The binder, a 92-residue helical minibinder, covered a surface of a bacterial nucleotidyltransferase family protein where a glycine- and proline-containing loop lay among helices bearing aromatic and basic side chains. All structures were predicted, and every statement about binding was inferred from them without any measurement.

Target sequence: MPAFDYRQAQEIRDVFAAHRVRYLFIGKSAAILLGFPDTTQDAHIYPDKSLENGRALVPALRQLGFDLSDTHAAEIERGKDFVQLKNGPFDVDLVFAPDGIEHFGEAWLRRVDIDGFPVCHLDDIIASKEASHRVKDIESLPRLPSFRKYWLNRRT

Starting binder sequence: MEEEKLDELFEEYFELQRALFKLITFVDKNGSSEESQEIVDYLRIMFEIIRDAIIVALFDGSYKLPFLIQLVKALKSLVKKTFKKYKKKYKR

Computed backbone of the complex, before any changes:
Amino acid sequence: MPAFDYRQAQEIRDVFAAHRVRYLFIGKSAAILLGFPDTTQDAHIYPDKSLENGRALVPALRQLGFDLSDTHAAEIERGKDFVQLKNGPFDVDLVFAPDGIEHFGEAWLRRVDIDGFPVCHLDDIIASKEASHRVKDIESLPRLPSFRKYWLNRRT
Amino acid sequence: MEEEKLDELFEEYFELQRALFKLITFVDKNGSSEESQEIVDYLRIMFEIIRDAIIVALFDGSYKLPFLIQLVKALKSLVKKTFKKYKKKYKR
């Protein structure tokens, strides 16, 4: 399986914009886009949980090359908390209800635009990792405080 | 201080990553060839090697940050020179 890379992020950005999908990059893929030195296998996407957005997201994912079953399409349209897509050109995790983030609209207002990529604010990325208690999310936490200090100072 | 060097490393790395992405995007959209893709692939591999060295340095905390900064700056310079070359090639 090819790892997540910038070409995949660019394809997501361009196709989702064409379909007017509301979303944010989250997780390791978001941290990488913000400049955090890391690697991941998956693109991590936080979509707005609304019927309109779910209906836009399905054809966007099909255009990206994902062969969505009727079950996956229905799950995506209703905004199931976590949908994992593995039968496509790369792996995508759809996280409709990330731990540590209460509302998409507020996360959207905090977002960072990096070269047209809508990316969760670093503090939202960190909060989601802390709340998840997963080993892979906890593993990166010790490296993030120095990056956060750099990142916040650079923006000011 | 080590904090000042770490900040410098993060800034240089971010600049390198963005420069490499812009080069890849430009080549893909403006006339990718077997030769240009090979050069881009070498630069990407060099970036990945440096990225992995930085990940280890950040995890272990036991590093020669000035050396890593020098590697990042060198690759950034090469990426920017390569981009200038292809910008000229694809303008008429």

The binder's first helix ran from target Lys149 and Tyr150, past target Gly35 and Pro37, to target Tyr6, Arg7 and Gln10. Its second helix met target Pro37, Asp38, Thr39 and Arg143. Each variant was made by mutating the reference, the best binder so far, and was compared with it. The starting design was the first reference.

The first variant had isoleucine in place of Glu3, glutamate in place of Phe14 and proline in place of Phe21. Glu3 had formed a salt bridge with target Lys149, Phe14 had lain against target Leu34, Gly35 and Ile114, and Phe21 against target Tyr6. The mutations greatly weakened predicted binding, and the binder could not be placed reliably. A charge on a nonpolar patch and a proline within a helix were both plausible causes.

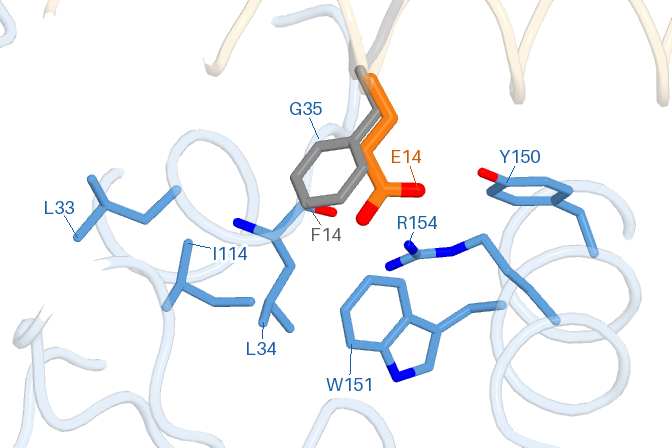
Glutamate (orange) in place of Phe14 (gray), overlaid on the reference pose, with target residues including Leu34, Gly35 and Ile114 in blue. Dashes in these pictures mark polar contacts in a single prediction; the text counts only contacts that most of the models share.

Histidine in place of Arg18, which had paired with target Asp115, was combined with glutamine in place of Ile24, which had touched target Arg7. The variant was classified as affinity-neutral in the prediction. His18 hydrogen-bonded to target Asp115 and Gln24 still touched target Arg7, so keeping both partners apparently sufficed.

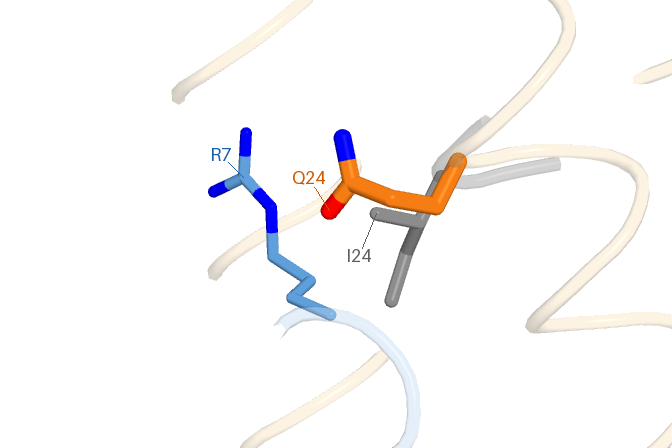
Glutamine in place of Ile24, beside target Arg7.

The next variant had lysine in place of Ile55 and glutamine in place of Leu58. Both original residues had touched target Pro37, with Ile55 also reaching target Asp38 and Leu58 target Arg143. Predicted binding resembled that of the reference. Gln58 hydrogen-bonded to target Arg143, while Lys55 formed a salt bridge with target Asp38 but lay near that same arginine, so attraction and repulsion may have cancelled.

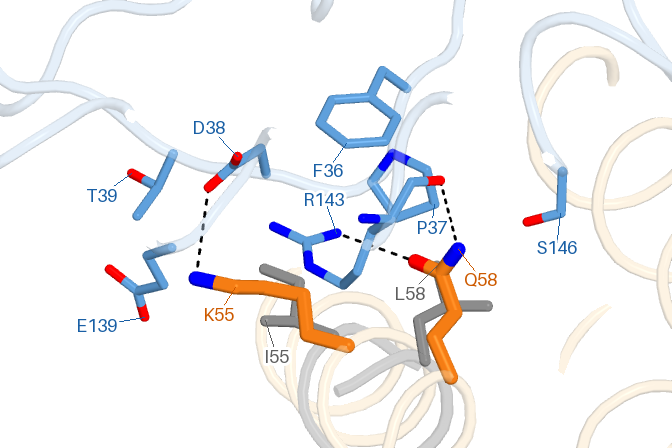
Lysine in place of Ile55 and glutamine in place of Leu58, with target Pro37, Asp38 and Arg143.

Leucine in place of Phe14 came with alanine in place of Asp28 and tryptophan in place of Arg51. Phe14 had covered the patch around target Leu34, Asp28 had paired with target Arg7, and Arg51 had touched target Thr39. The modelled complex bound far less tightly than the reference and had no dependable arrangement. The lost ring, the lost salt bridge or the added bulk could each have contributed.

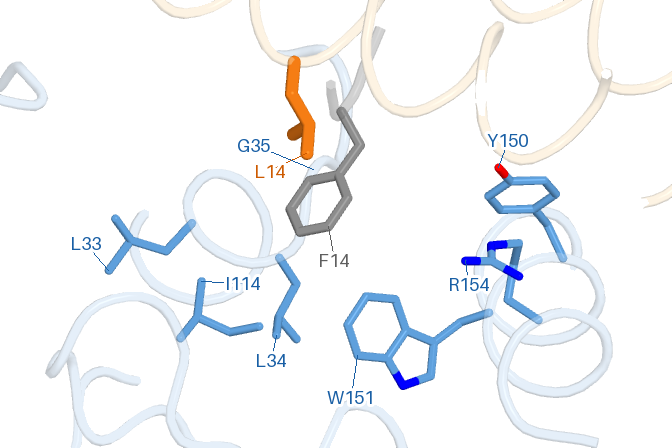
Leucine in place of Phe14, with target Leu34, Gly35 and Ile114.

Another variant had asparagine in place of Asp7 and tyrosine in place of Phe10. Asp7 had rested on target Tyr150, and Phe10 among target Pro37, Ser146, Phe147 and Tyr150. For this pair, predicted binding stayed where it was. Both positions kept their contacts and Tyr10 added a hydrogen bond to target Ser146, suggesting that the site accepted a hydroxyl but gained little from it.

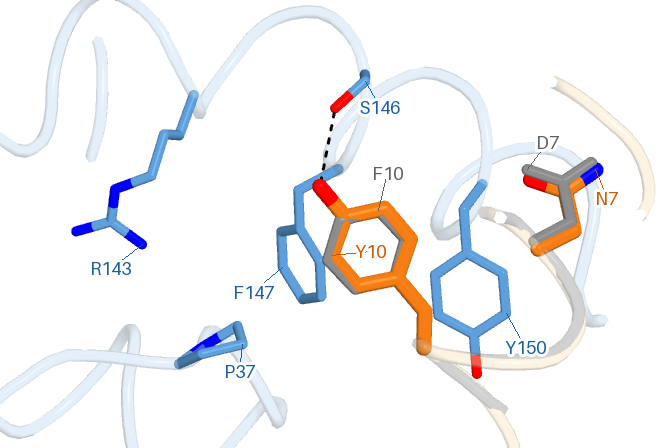
Tyrosine in place of Phe10 and asparagine in place of Asp7, with target Pro37, Ser146 and Tyr150.

Arginine in place of Phe10 was tested with asparagine in place of Phe21 and serine in place of Thr25. Phe10 had filled the site by target Phe147, Phe21 had touched target Tyr6, and Thr25 had hydrogen-bonded to target Gln10. Placed in the reference, these mutations shifted predicted binding very unfavorably. No reliable pose emerged, although putting a charge into the largely nonpolar site of Phe10 was a likely cost.

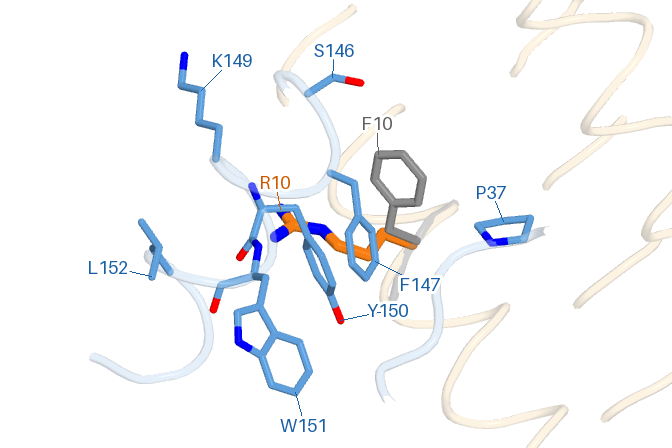
Arginine in place of Phe10, overlaid on the reference pose, with target Pro37, Phe147 and Tyr150.

Isoleucine in place of Gln37, which had hydrogen-bonded to target Arg7, accompanied aspartate in place of Tyr63, a loop residue without lasting target contact. The mutations left predicted binding essentially unchanged. Neither new residue engaged the target consistently, so that hydrogen bond appeared dispensable.

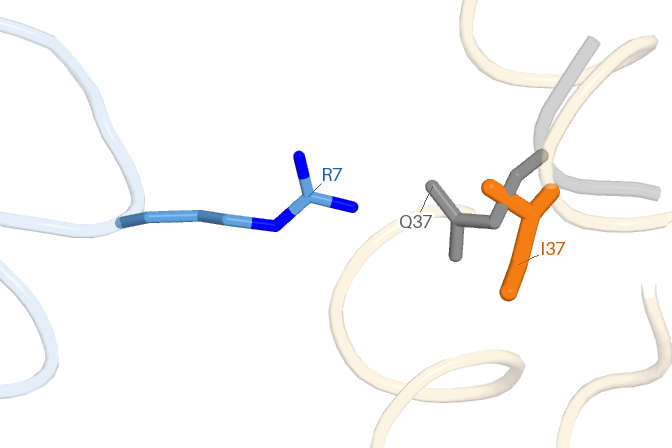
Isoleucine in place of Gln37, with target Arg7.

The following variant had tyrosine in place of Asp7, leucine in place of Phe10 and tryptophan in place of Gln17. Asp7 and Phe10 had both met target Tyr150, and Gln17 had hydrogen-bonded to the backbone of target Ile32. Its computed classification was affinity-reducing. Tyr7 added a hydrogen bond to target Asn153, but Leu10 no longer reached target Ser146 or Phe147, and Trp17 exchanged the backbone bond for packing against target Tyr6, Ile32 and Leu33. The losses presumably outweighed the additions.

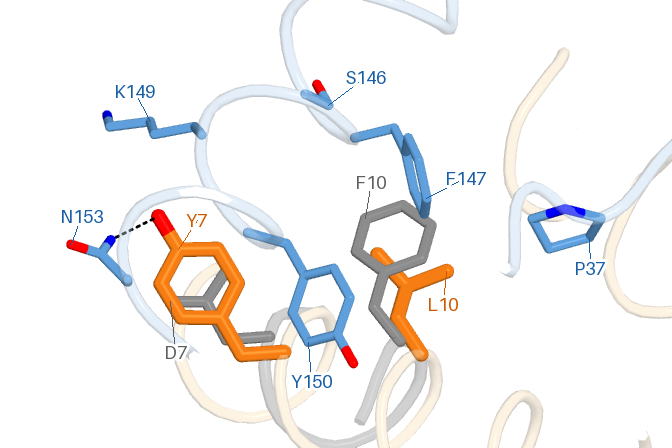
Leucine in place of Phe10 and tyrosine in place of Asp7, with target Phe147, Tyr150 and Asn153.

Phenylalanine in place of Asp7, a neighbor of target Tyr150, was paired with methionine in place of Arg18, the salt-bridge partner of target Asp115. Modelled binding was similar to that of the reference. Phe7 lay against target Lys149, Tyr150 and Asn153, and Met18 against target Ile114 and Asp115. Either the packing made up for the salt bridge or the bridge had contributed little.

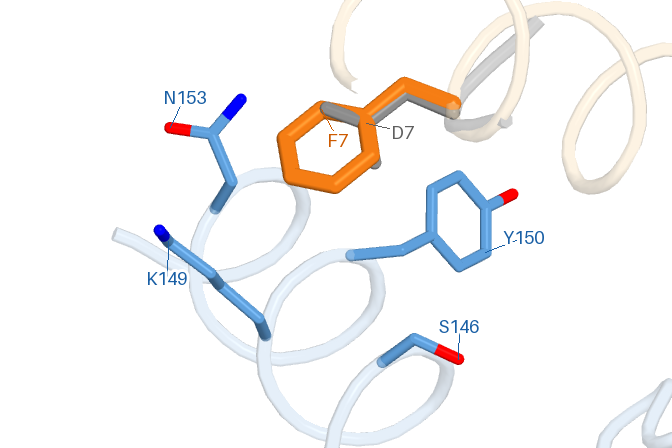
Phenylalanine in place of Asp7, with target Lys149, Tyr150 and Asn153.

Glutamine in place of Phe14 came with lysine in place of Arg18 and threonine in place of Ile24. The original residues had contacted the target's Leu34 patch, Asp115 and Arg7, respectively. The complex was predicted to bind less tightly than the reference. Gln14 hydrogen-bonded to target Tyr150 and the backbone of target Leu34, Lys18 only grazed target Asp115, and Thr24 made no lasting contact. As positions 18 and 24 had tolerated other mutations, the lost aromatic packing at position 14 seemed the likeliest cause.

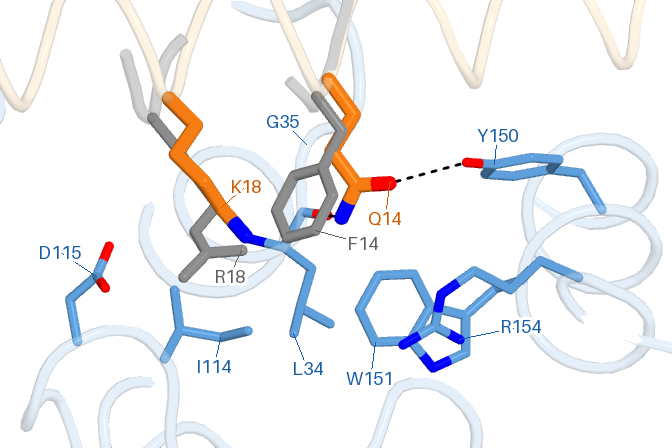
Glutamine in place of Phe14 and lysine in place of Arg18, with target Leu34, Asp115 and Tyr150.

Histidine in place of Tyr13, which had rested on target Gly35 and Pro37, was combined with asparagine in place of Phe21, which had rested on target Tyr6. With this pair, predicted binding got better, and the variant became the reference. His13 stayed against target Pro37 and hydrogen-bonded to the backbone of target Gly35, while Asn21 still touched target Tyr6. Satisfying a backbone polar group in the loop may have helped, although neither mutation was tested alone.

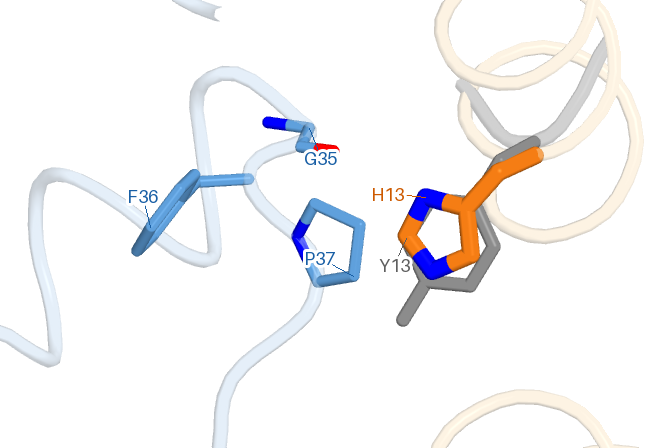
Histidine in place of Tyr13, with target Gly35, Phe36 and Pro37.

The next variant had phenylalanine in place of Glu3, leucine in place of Ile55 and asparagine in place of Phe59. Glu3 had paired with target Lys149, Ile55 had touched target Pro37 and Asp38, and Phe59 had grazed target Arg143. Introduced into the reference, the mutations shifted predicted binding unfavorably. Phe3 found no stable partner and Leu55 lost target Pro37, so a salt bridge and some loop packing were apparently given up for too little return.

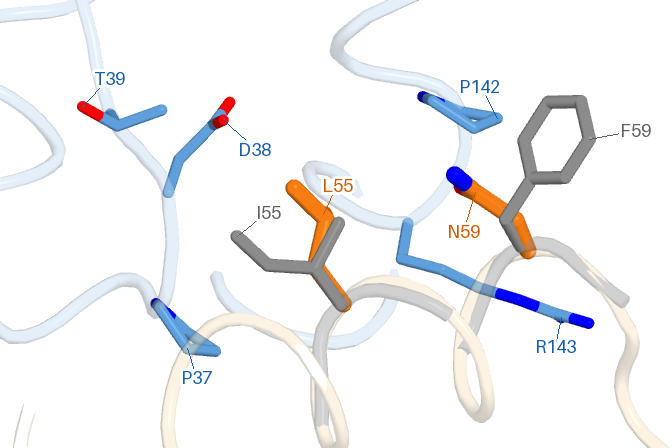
Leucine in place of Ile55 and asparagine in place of Phe59, with target Pro37, Asp38 and Arg143.

Tryptophan in place of Glu3 was tested with glutamine in place of Leu58 and glutamate in place of Phe59. Glu3 had paired with target Lys149, while Leu58 and, marginally, Phe59 had touched target Arg143. The mutations strengthened predicted binding, and all were carried into the new reference. Trp3 lay against target Lys149 and Tyr150, Gln58 hydrogen-bonded to target Arg143 and Ser146, and Glu59 remained peripheral. Binder Asp7 and Glu11 gained salt bridges with target Arg154 and Arg155, respectively. The broad indole ring and the new polar contacts probably suited this aromatic, basic stretch, but their contributions could not be separated.

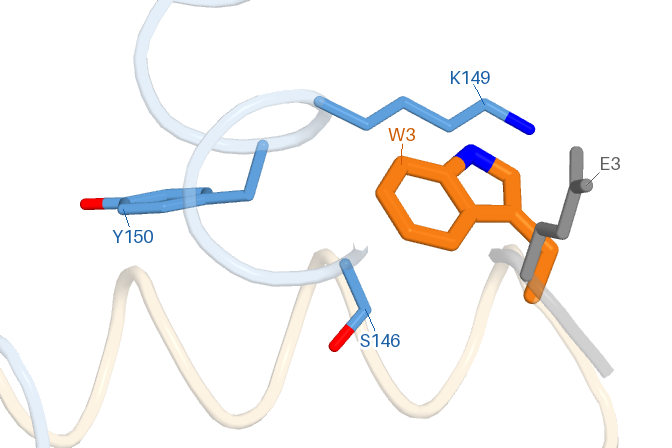
Tryptophan in place of Glu3, with target Ser146, Lys149 and Tyr150.

Proline in place of Asp7 came with glutamine in place of Val40 and alanine in place of Arg51. Asp7 had paired with target Arg154, Val40 had grazed target Arg7, and Arg51 had spanned target Pro37, Asp38 and Thr39. The prediction classed the variant as strongly affinity-reducing. Gln40 hydrogen-bonded to target Arg7, but Ala51 fell short of target Thr39, and the binder lost its Trp3 packing and its salt bridges from positions 7 and 11. Proline, which lacks a backbone amide hydrogen, may have distorted the start of the first helix.

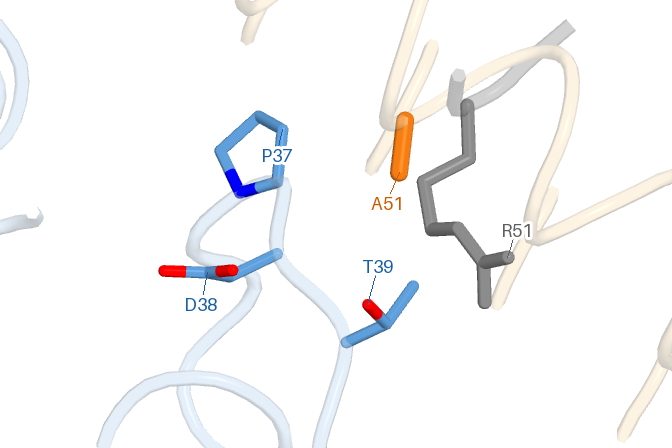
Alanine in place of Arg51, with target Pro37, Asp38 and Thr39.

Methionine in place of Arg18, the partner of target Asp115, accompanied lysine in place of Glu59, which had scarcely reached target Arg143. Predicted binding resembled that of the reference. Met18 settled against target Ile114, perhaps offsetting the lost salt bridge, and Lys59 remained at the margin, where reversing the charge seemed to matter little.

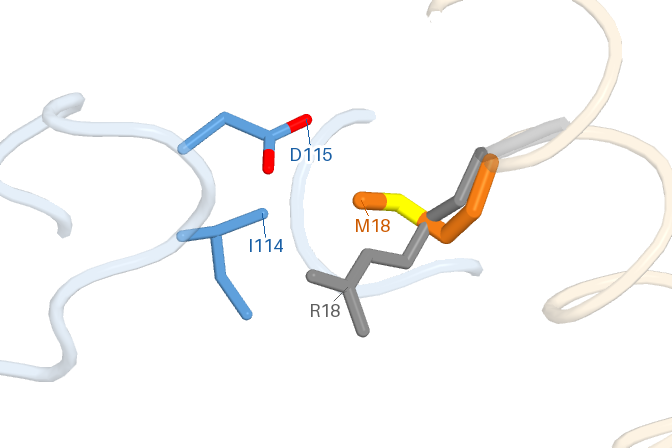
Methionine in place of Arg18, with target Ile114 and Asp115.

Another variant had glutamine in place of Asp7, tyrosine in place of Arg51 and alanine in place of Ile55. Asp7 had paired with target Arg154, and Arg51 and Ile55 had both covered target Pro37 and Asp38. The modelled complex bound less tightly than the reference. Tyr51 kept the loop contacts, but Ala55 touched only target Arg143, the salt bridges from positions 7 and 11 disappeared, and binder Phe14 left target Leu34 and Gly35. The cost may thus have been spread over several sites.

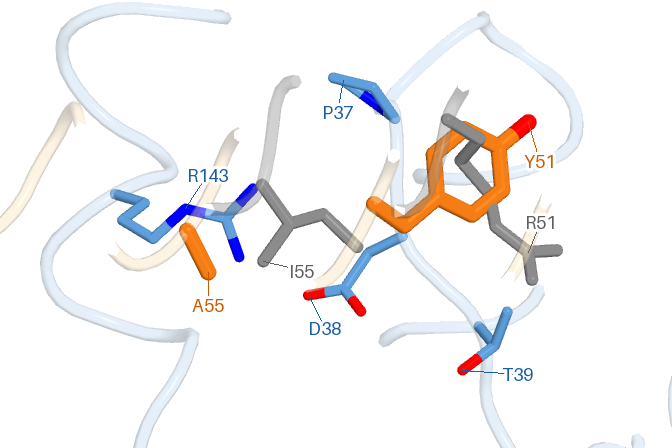
Tyrosine in place of Arg51 and alanine in place of Ile55, with target Pro37, Asp38, Thr39 and Arg143.

Threonine in place of Glu8 was combined with tyrosine in place of Asn21 and alanine in place of Val40. Asn21 had rested on target Tyr6, whereas Glu8 and Val40 had only brushed target Arg154 and Arg7, respectively. For this combination, predicted binding got worse. Tyr21 still met target Tyr6, Thr8 stayed marginal and Ala40 made no lasting contact. These small changes did not explain the result.

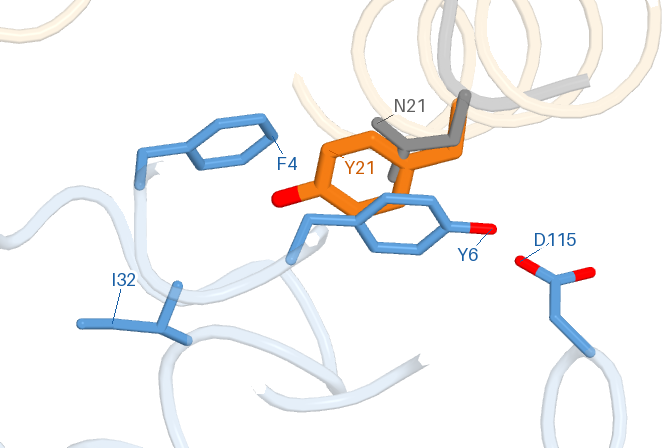
Tyrosine in place of Asn21, with target Phe4, Tyr6 and Ile32.

Leucine in place of Ile24 came with valine in place of Ile55 and glutamine in place of Glu59. Ile24 had touched target Arg7, Ile55 had met target Pro37, Asp38 and Arg143, and Glu59 had grazed target Arg143. Placed in the reference, the mutations left predicted binding about where it was, and they were not kept. Leu24 lost its contact and Val55 retained only target Arg143, suggesting that the missing packing was not essential.

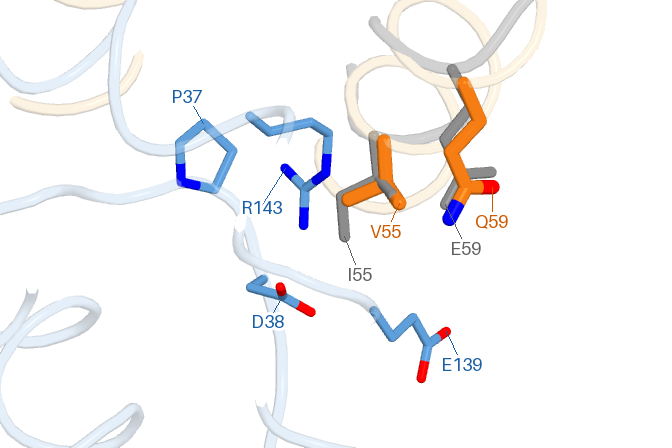
Valine in place of Ile55 and glutamine in place of Glu59, with target Pro37, Asp38 and Arg143.

The best design overall had tryptophan in place of Glu3, histidine in place of Tyr13, asparagine in place of Phe21, glutamine in place of Leu58 and glutamate in place of Phe59. It was predicted to bind better than the starting design, through a confidently modelled interface.

Final binder sequence: MEWEKLDELFEEHFELQRALNKLITFVDKNGSSEESQEIVDYLRIMFEIIRDAIIVAQEDGSYKLPFLIQLVKALKSLVKKTFKKYKKKYKR

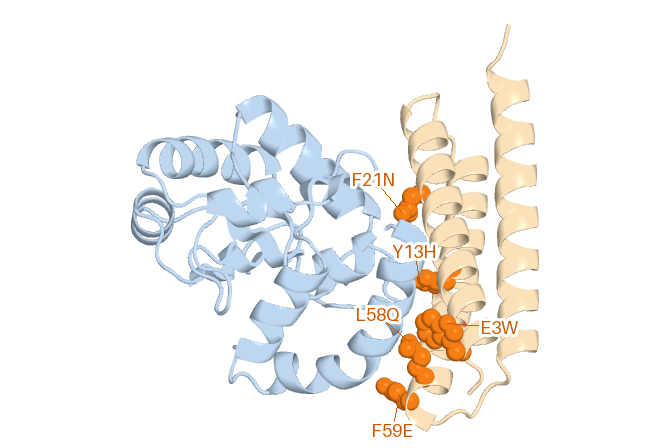
The final complex, with the target in pale blue, the binder in pale orange and the side chains that differ from the start as orange spheres.

Taken together, the predictions favored aromatic residues at binder positions 10 and 14: phenylalanine or tyrosine among target Pro37, Phe147 and Tyr150, and phenylalanine over target Leu34 and Gly35. Around this core, the favored binder hydrogen-bonded to the target backbone through His13 and Gln17, and covered target Pro37 with Arg51, Ile54 and Ile55. Its acidic Asp7, Glu11 and Asp28 faced target Arg154, Arg155 and Arg7. The predicted gains came as sets, His13 with the small, polar Asn21, and the large aromatic Trp3 with the hydrogen-bonding Gln58 and peripheral Glu59. Binder positions 18, 24, 37 and 59 tolerated changes in chemistry, and position 55 accepted lysine or valine.

The predictions disfavored variants with proline in the first helix, a nonaromatic residue at position 10 or 14, or a replacement for Arg51, although each of these was tested only alongside other mutations. New hydrogen bonds did not rescue predicted binding when the aromatic core was lost.